# Mutations in a nanobody directed at a histidine kinase/HSP90-like ATPase domain

The target was a histidine kinase/HSP90-like ATPase domain-containing protein from Candidatus Woesebacteria.

Target sequence: MNDSLTEAKNWAVSLTPLEPNQKHYCKTRDIFQARLEHFKDEMIKSVGENTASLITAVAGEIGNNSFDHNLGNWPDILGIYFSYSLTQKRIILADRGLGILATLKKVKPQLTDHKEALKTAFTETISGRAPENRGNGLKFVRKVITENSLRLSFQTGNALLQLKDQDVSMKIEETEDKMRGCLAVIEY

Starting nanobody (the binder, numbered sequentially rather than by an antibody scheme): QVQLQESGGGLVQAGGSLRLSCAASGSTSPFYAMDWDRQAPGKQRELVATISIDRGPYYADSVKGRFTISRDNAKNTVYLQMNSLKPEDTAVYYCNAESFGSDNDIDLYWGQGTQVTVSS

This is the structural model for those sequences.
Amino acid sequence: MNDSLTEAKNWAVSLTPLEPNQKHYCKTRDIFQARLEHFKDEMIKSVGENTASLITAVAGEIGNNSFDHNLGNWPDILGIYFSYSLTQKRIILADRGLGILATLKKVKPQLTDHKEALKTAFTETISGRAPENRGNGLKFVRKVITENSLRLSFQTGNALLQLKDQDVSMKIEETEDKMRGCLAVIEY
Amino acid sequence: QVQLQESGGGLVQAGGSLRLSCAASGSTSPFYAMDWDRQAPGKQRELVATISIDRGPYYADSVKGRFTISRDNAKNTVYLQMNSLKPEDTAVYYCNAESFGSDNDIDLYWGQGTQVTVSS
């Protein structure tokens, strides 16, 4: 693999359930949180505390959703892929979890389509499984991305959402590849 | 050079107990996380337990209620108390540690492993 994005994508779509590169593999929420906090401290040095806090909050919501929705029920490989580059100003998160559609069916059983599930996850206030202490996870992510100079690419199943600064509508496309879990790329 | 040394493995009857220790030596920053993994013959390595510097422990479902991870930060040592042992707990147990390295990198350390064998 030539870079972290290719590595994460290949891991997320692979039929072979192997652990990813250990330096990017967060087996537990606590490991993810520790690495995310360290990343924030390094980012503050270049973009300032306010910007670092927004970017970290977005990454945190996405990574925590992977743990929230798959805790005790991971299909094959537990945990998440988490990498970042201060030089490329890019964060990559992936999981081999149940994915957005399967997760949302628990509270909206009529959903049958990955694109509609992805739209629902980023536009509606919904309660997932416990803990539901925030109540505004991916909707909050959309708000931060579209109100700031940030970009997000988010794939689940064969559905791809792309958001950028000042987007007024949601652009969700179908992809040729398919994954069970999720792949997110944040650029700042 | 950082070294992790496991000890406390051995042969034990089902229902018995063992206490594993993992002592870290060498010059480094404090570890923000220390783990126990295990690998049985012909199986993939699996996470058993994790403890981080300022968060509560995590346990795999297969060991919850039977195993307890703890650490002594002053000694850079992590422990795994294993109670109510079962034949399926038979494996090589590896200690792992993570620290923040230079240039925003993660430094990962592994021990050589200690054999735990649980007879029926």

All structures and outcomes below were computed, and none was confirmed by experiment.

## 1. Asn104→Ser

The Asn104→Ser variant was predicted to bind about as well as the incumbent, the best design so far, which here was the starting nanobody. In CDR3, Asn104 had rested against target Glu42 and Leu86, whereas the smaller serine lay against target Tyr84. One set of contacts apparently substituted for the other, and the mutation was not kept.

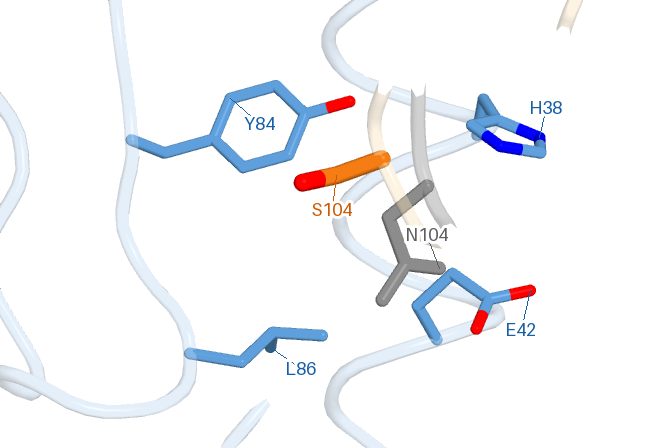
Asn104→Ser near target His38, Glu42, Tyr84 and Leu86, with the old side chain in gray, the new one in orange and target residues in blue. These views use one predicted model apiece and draw its polar contacts as dashes; the text counts only contacts that most of the models share.

## 2. Leu108→Pro

After Leu108→Pro, the modelled binder held the target far more loosely than the incumbent did. Leu108, in CDR3, had leaned on Gln22 and Lys23 in a target loop, and the variant could not be placed reliably. Proline restricts the backbone and lacks an amide hydrogen, so it may have distorted this end of CDR3.

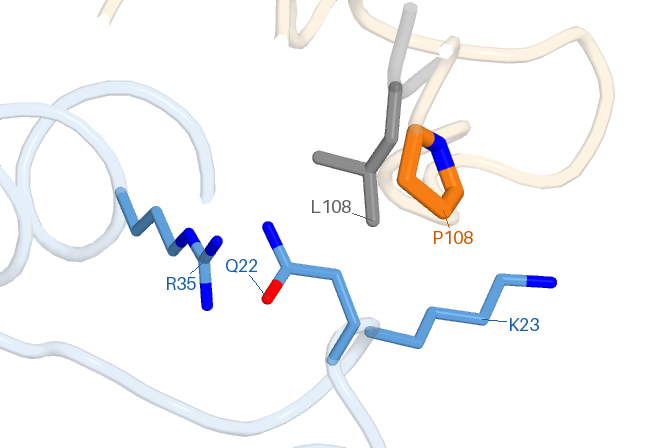
Leu108→Pro beside target Gln22, Lys23 and Arg35.

## 3. Tyr32→Ile + Glu98→Asp + Asp105→Ala + Ile106→Leu

Tyr32→Ile + Glu98→Asp + Asp105→Ala + Ile106→Leu was expected to weaken the complex greatly. In CDR1, Tyr32 had covered target Ala34 and Arg35 and hydrogen-bonded to the latter. In CDR3, Glu98 had formed a salt bridge with that arginine, Ile106 had lain against it, and Asp105 had paired with target Lys23.

No dependable binding mode emerged. Altering several partners of Arg35 while removing the charge facing Lys23 was plausibly too disruptive, but the loss could not be assigned to any one mutation.

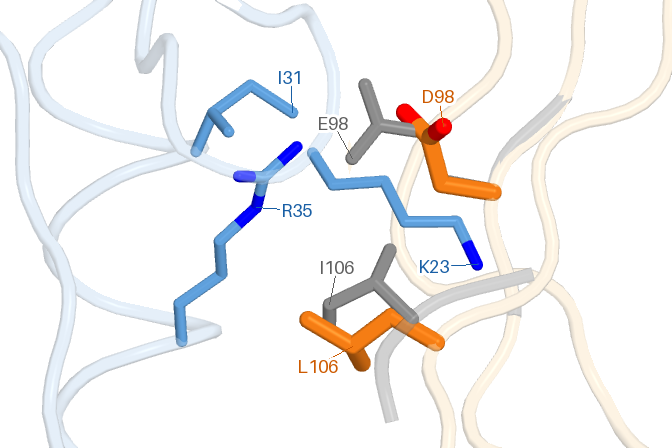
Ile106→Leu and Glu98→Asp near target Lys23, Ile31 and Arg35, with the variant overlaid on the earlier pose.

## 4. Leu108→Glu

Given Leu108→Glu, binding was predicted to be sharply diminished. Leucine had offered a nonpolar surface to target Gln22 and Lys23, and with glutamate the binder's position became uncertain. A nearby lysine might seem to invite an acid, but the cost of partly burying a charge probably outweighed any attraction.

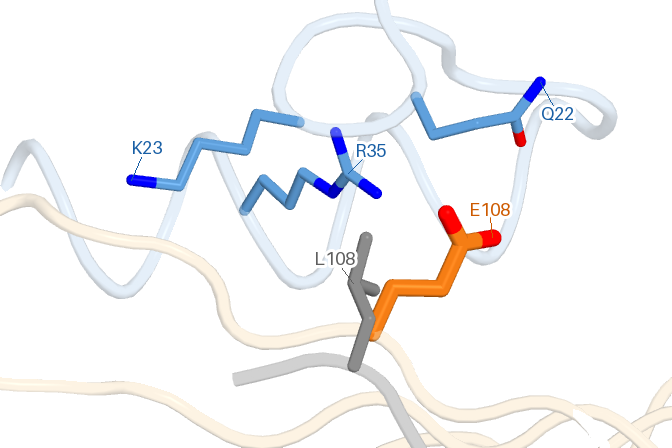
Leu108→Glu with target Gln22, Lys23 and Arg35.

## 5. Gly56→Ser

Evaluation of Gly56→Ser gave a binder computed to be about as tight as the incumbent. Serine at this CDR2 position only grazed target Asp30, as glycine had. Elsewhere, binder Asp35 gained a salt bridge to target Lys27 and binder Trp110 a hydrogen bond to target Gln22, while binder Gln44 lost its hydrogen bond to the backbone of target Pro17. These shifts brought no net benefit, and the incumbent stayed.

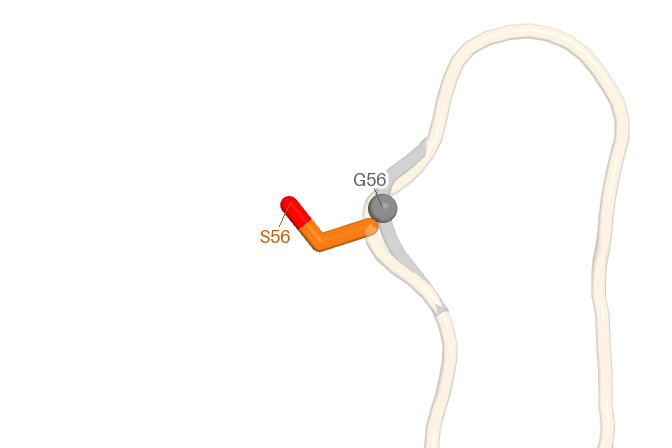
Gly56→Ser, with no target residue close enough to be drawn.

## 6. Glu98→Asp

Against the incumbent, the Glu98→Asp variant was predicted to be much the weaker binder. Glu98 had reached from CDR3 to pair with target Arg35, and the variant had no trustworthy pose. Aspartate keeps the charge but is one methylene shorter, which may have left its carboxylate poorly placed. This mutation alone was therefore enough to produce a loss like that in trial 3, though the others there were not thereby cleared.

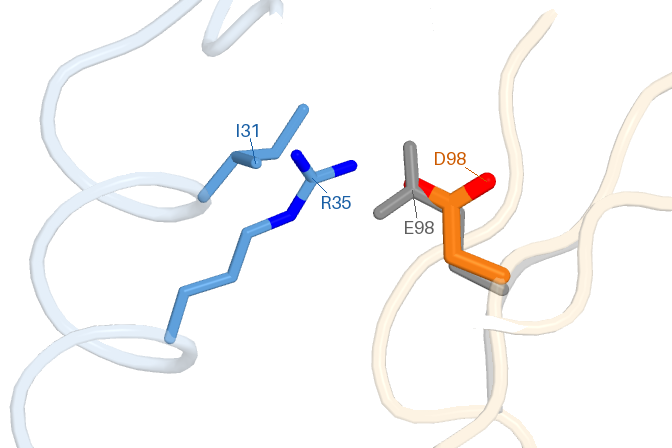
Glu98→Asp alongside target Ile31 and Arg35.

## 7. Ile106→Glu

After Ile106→Glu, the binder's computed hold on the target was far looser than the incumbent's. Ile106 had packed against target Arg35, and no convincing complex was found without it. Arginine has a hydrocarbon stem as well as a charged tip, and this CDR3 position seemed to need nonpolar contact more than an opposite charge.

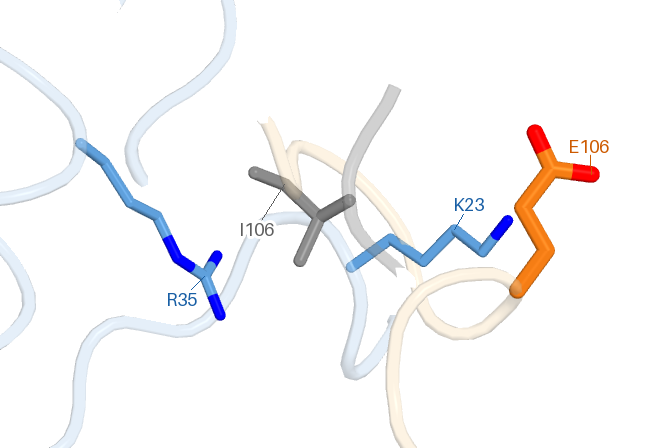
Ile106→Glu near target Lys23 and Arg35, with the variant superimposed on the earlier pose.

## 8. Phe100→Asn

Phe100→Asn was expected to destabilize the complex severely. The ring of Phe100, in CDR3, had lain against Arg35 and His38 on a target helix, whereas the variant's placement was unresolved. Aromatic rings pack well against arginine and histidine, and a small polar amide probably could not replace that surface.

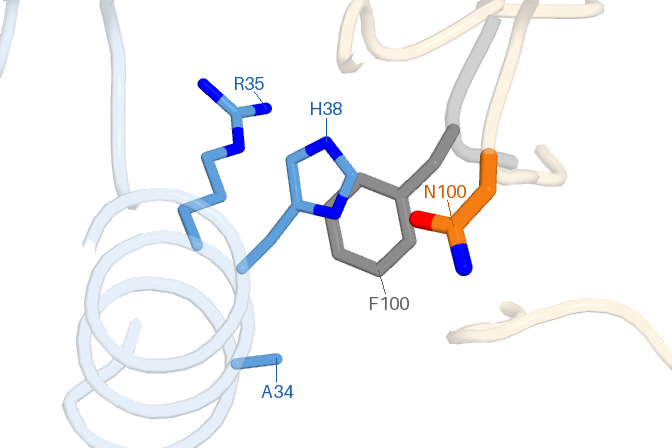
Phe100→Asn facing target Ala34, Arg35 and His38, with the variant laid over the earlier pose.

## 9. Phe100→Leu

With Phe100→Leu, predicted binding fell far below that of the incumbent. Leucine preserved the nonpolar character of the side chain facing target Arg35 and His38, yet again no reliable pose resulted. Hydrophobicity alone thus appeared insufficient, suggesting that the size or flat face of the ring mattered.

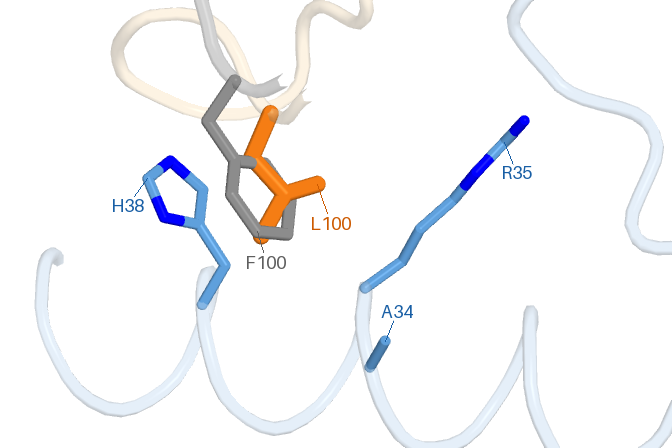
Phe100→Leu facing target Ala34, Arg35 and His38, with the variant overlaid on the earlier pose.

## 10. Leu108→Val

Evaluation of Leu108→Val gave a binder computed to be tighter than the incumbent, and the mutation was carried forward. Valine kept leucine's contact with target Gln22 but not that with Lys23. Binder Asn96 and Glu98 both gained hydrogen bonds to Gln22. The Asp35 salt bridge to target Lys27 appeared and the Gln44 bond to target Pro17 vanished, as had happened without benefit in trial 5.

A shorter side chain may have let Gln22 settle closer to the binder. Valine would allow this without the charge of glutamate or the backbone constraint of proline.

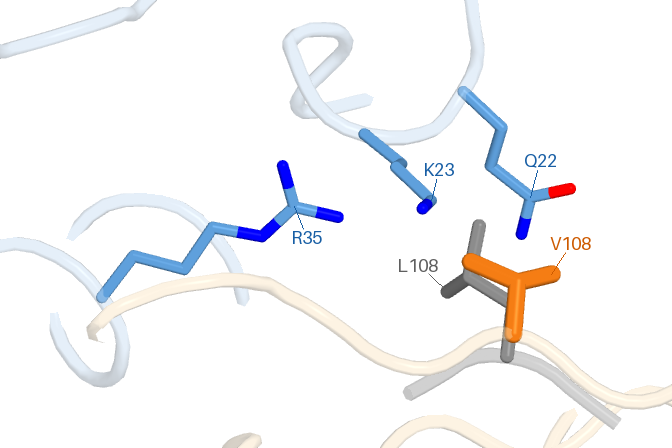
Leu108→Val next to target Gln22, Lys23 and Arg35.

## 11. Gly56→Asn

Relative to the incumbent, which now carried Val108, the Gly56→Asn variant was predicted to be the stronger binder, and it became the new incumbent. Where glycine had only brushed target Asp30, asparagine hydrogen-bonded to it. Binder Ala33 also came against target Ile31 and binder Ser52 against Asp30, while binder Arg55 left target Asp30 and Gln33. The amide presumably reached a partner that the shorter serine had not, although the surrounding rearrangement may also have contributed.

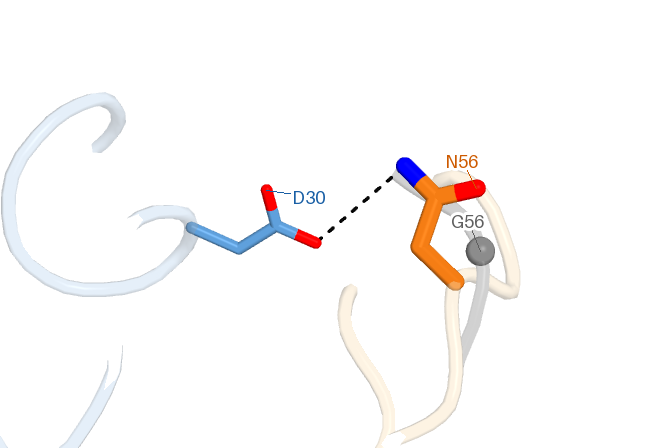
Gly56→Asn and target Asp30.

## 12. Tyr32→Phe + Ser52→Thr + Glu98→Gln + Asn104→Ser

After Tyr32→Phe + Ser52→Thr + Glu98→Gln + Asn104→Ser, the modelled binder held the target more tightly than the incumbent did, and all four mutations were retained. Phe32 still covered target Ala34 and Arg35 but lost tyrosine's hydrogen bond. Thr52, like serine, rested on target Asp30. Gln98 gave up glutamate's salt bridge to target Arg35 and hydrogen bond to target Gln22, making only faint contact with target Tyr25 and Ile31.

Position 104 left target Glu42 and settled against the target strand at Ser83 and Tyr84. The serine hydrogen-bonded to the Tyr84 backbone, and its own backbone bonded to target Arg35. Elsewhere, binder Arg45 paired with target Glu19, and binder Ile106 formed a backbone-to-backbone hydrogen bond with target Lys23, while binder Asn96 lost its bond to Gln22.

Closer seating of CDR3 may explain the gain, but no single mutation could be credited, and Asn104→Ser alone had been neutral in the starting design. The salt bridge from position 98 was dispensable here, suggesting that aspartate had suffered from its length or a misplaced charge.

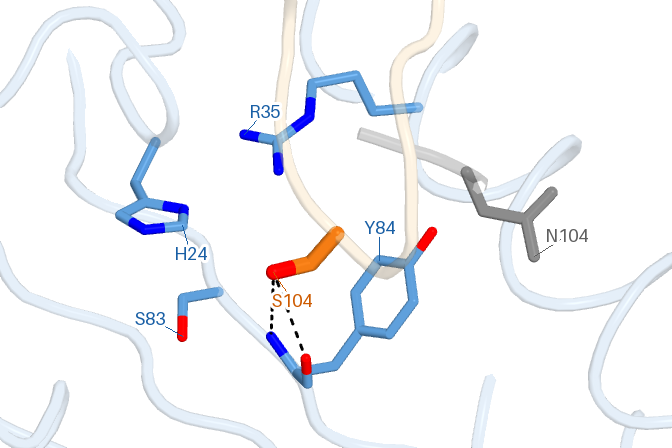
Asn104→Ser among target His24, Arg35, Ser83 and Tyr84, with the old binder overlaid on the new pose.

## 13. Phe32→Ser + Tyr58→Val + Asn96→Asp + Asp105→Thr

Phe32→Ser + Tyr58→Val + Asn96→Asp + Asp105→Thr was expected to weaken the complex greatly. The set removed the Phe32 ring from target Ala34 and Arg35, the Tyr58 ring in CDR2 from target Thr28, and the Asp105 salt bridge to target Lys23. It also added a charge at position 96, which had only skimmed target Lys27. The variant could not be positioned with confidence. Lost packing and lost charge pairing were both plausible causes, but their effects could not be separated.

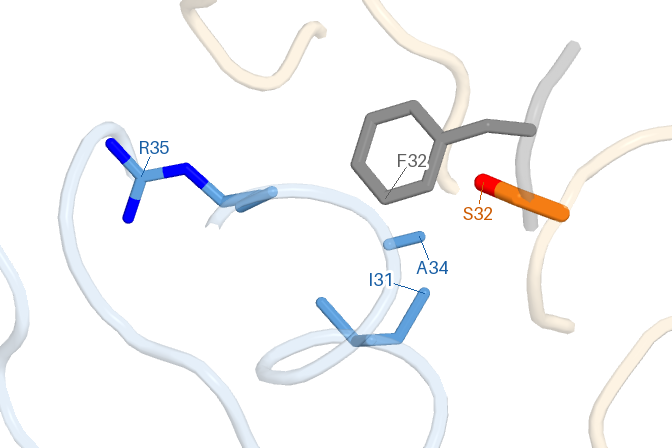
Phe32→Ser near target Ile31, Ala34 and Arg35.

## 14. Gln98→Phe

Given Gln98→Phe, binding was predicted to be strongly diminished. Glutamine had scarcely met target Tyr25 and Ile31, whereas the new ring packed against Ile31, as did binder Phe32. In the framework, however, Arg45 lost its salt bridge to target Glu19 and Leu47 lost contact with target Lys27. The bulky ring may have wedged the surfaces apart, improving local packing at the expense of the wider interface.

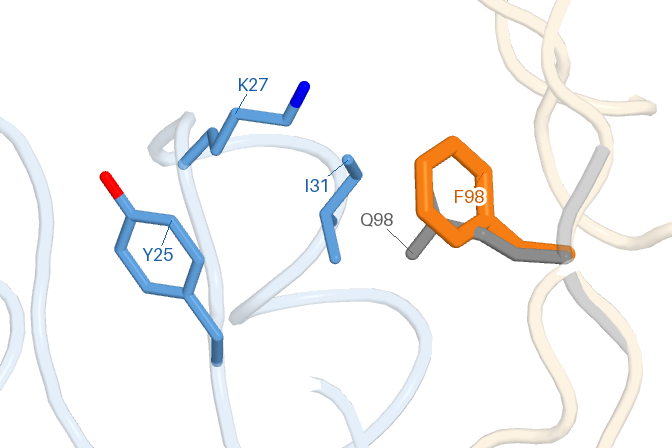
Gln98→Phe with target Tyr25, Lys27 and Ile31.

## 15. Tyr58→Trp

Evaluation of Tyr58→Trp gave a binder computed to be roughly as tight as the incumbent. Tryptophan lay against target Thr28 just as tyrosine had, while binder Phe32 lost contact with target Ala34. The larger ring seemed to be accommodated without finding a new partner, and Tyr58 was retained.

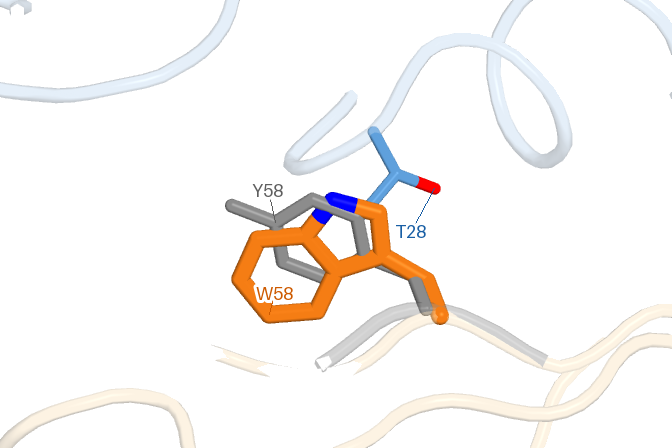
Tyr58→Trp against target Thr28.

## 16. Thr52→Tyr

Compared with the incumbent, the Thr52→Tyr variant was predicted to be a far weaker binder. Tyrosine kept threonine's contact with target Asp30 and added a hydrogen bond to target Thr28. Binder Arg55 regained contact with Asp30 and formed a salt bridge with target Glu37, while binder Ala33 separated from target Ile31. These contacts did not readily explain so large a loss. One possibility was that a site suited to serine or threonine could not take a ring without shifting the binder.

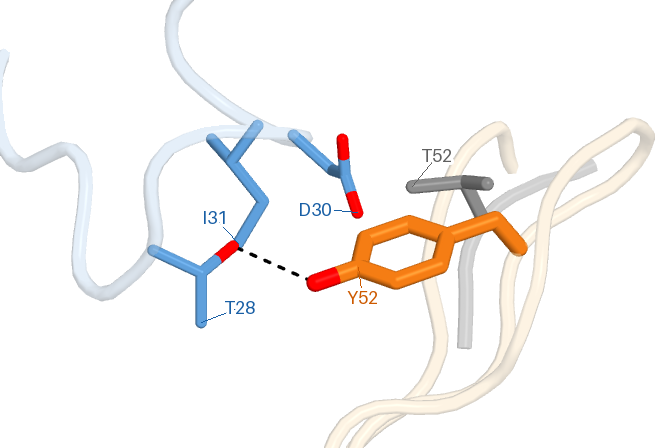
Thr52→Tyr beside target Thr28, Asp30 and Ile31.

## 17. Phe100→Leu

After Phe100→Leu, now made in the incumbent from trial 12, the modelled binder held the target far more loosely. Phenylalanine had spanned target Ala34, Arg35 and His38, but leucine reached only His38. A new contact between binder Phe32 and target Ile31 did not compensate. Unlike in trial 9, a pose was obtained, and it supported the inference that the ring was needed to cover this helix.

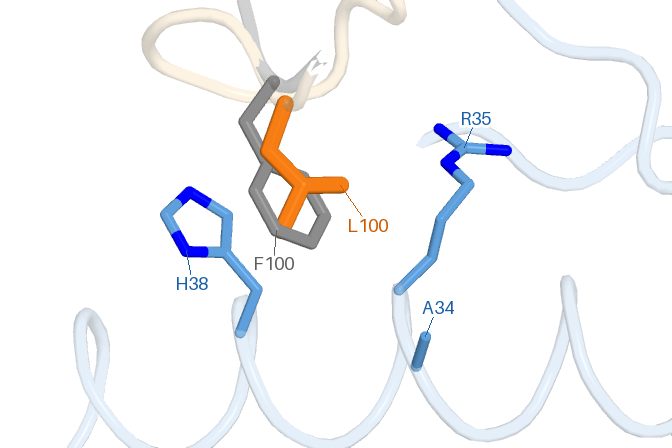
Phe100→Leu near target Ala34, Arg35 and His38.

## The best design and what the target favors

The best design came from trial 12 and carried Tyr32→Phe + Ser52→Thr + Gly56→Asn + Glu98→Gln + Asn104→Ser + Leu108→Val. It was predicted to bind far better than the starting nanobody, with a confidently modelled interface.

Final sequence: QVQLQESGGGLVQAGGSLRLSCAASGSTSPFFAMDWDRQAPGKQRELVATITIDRNPYYADSVKGRFTISRDNAKNTVYLQMNSLKPEDTAVYYCNAQSFGSDSDIDVYWGQGTQVTVSS

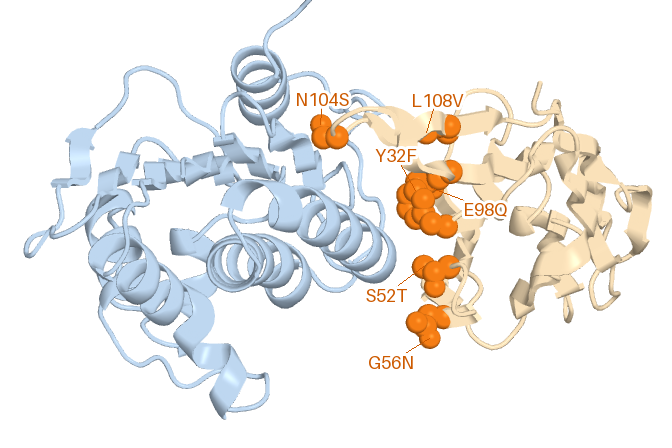
The final complex, with the target in pale blue, the binder in pale orange and the side chains that differ from the start as orange spheres.

The predictions favored nonpolar cover for the target helix bearing Ala34, Arg35 and His38. Phe100 had the clearest support, joined by Ile106 and an aromatic residue at binder position 32. Beside this patch, Ser104 and the backbone of binder Asp103 bonded to target Tyr84, although the serine was part of a gain only in combination.

Along the target's loop, the favored design placed a compact, nonpolar Val108 and framework Trp110 against Gln22. It also matched charges, with binder Asp105 at target Lys23, binder Asp35 and Asp37 at target Lys27, and binder Arg45 at target Glu19, though none of these pairs was tested alone. In CDR2, the predictions favored a small residue at 52 against target Asp30 and accepted tyrosine or tryptophan at 58 against target Thr28. Asparagine was preferred at 56, although its bond to Asp30 was not evident in the final model. Position 98 accommodated glutamate or, in combination, glutamine.

The predictions disfavored leucine or asparagine at 100, glutamate at 106 or 108, proline at 108, aspartate at 98, and bulky rings at 52 or 98. Overall, they favored close fit over added bulk or acids placed merely near the target's basic residues.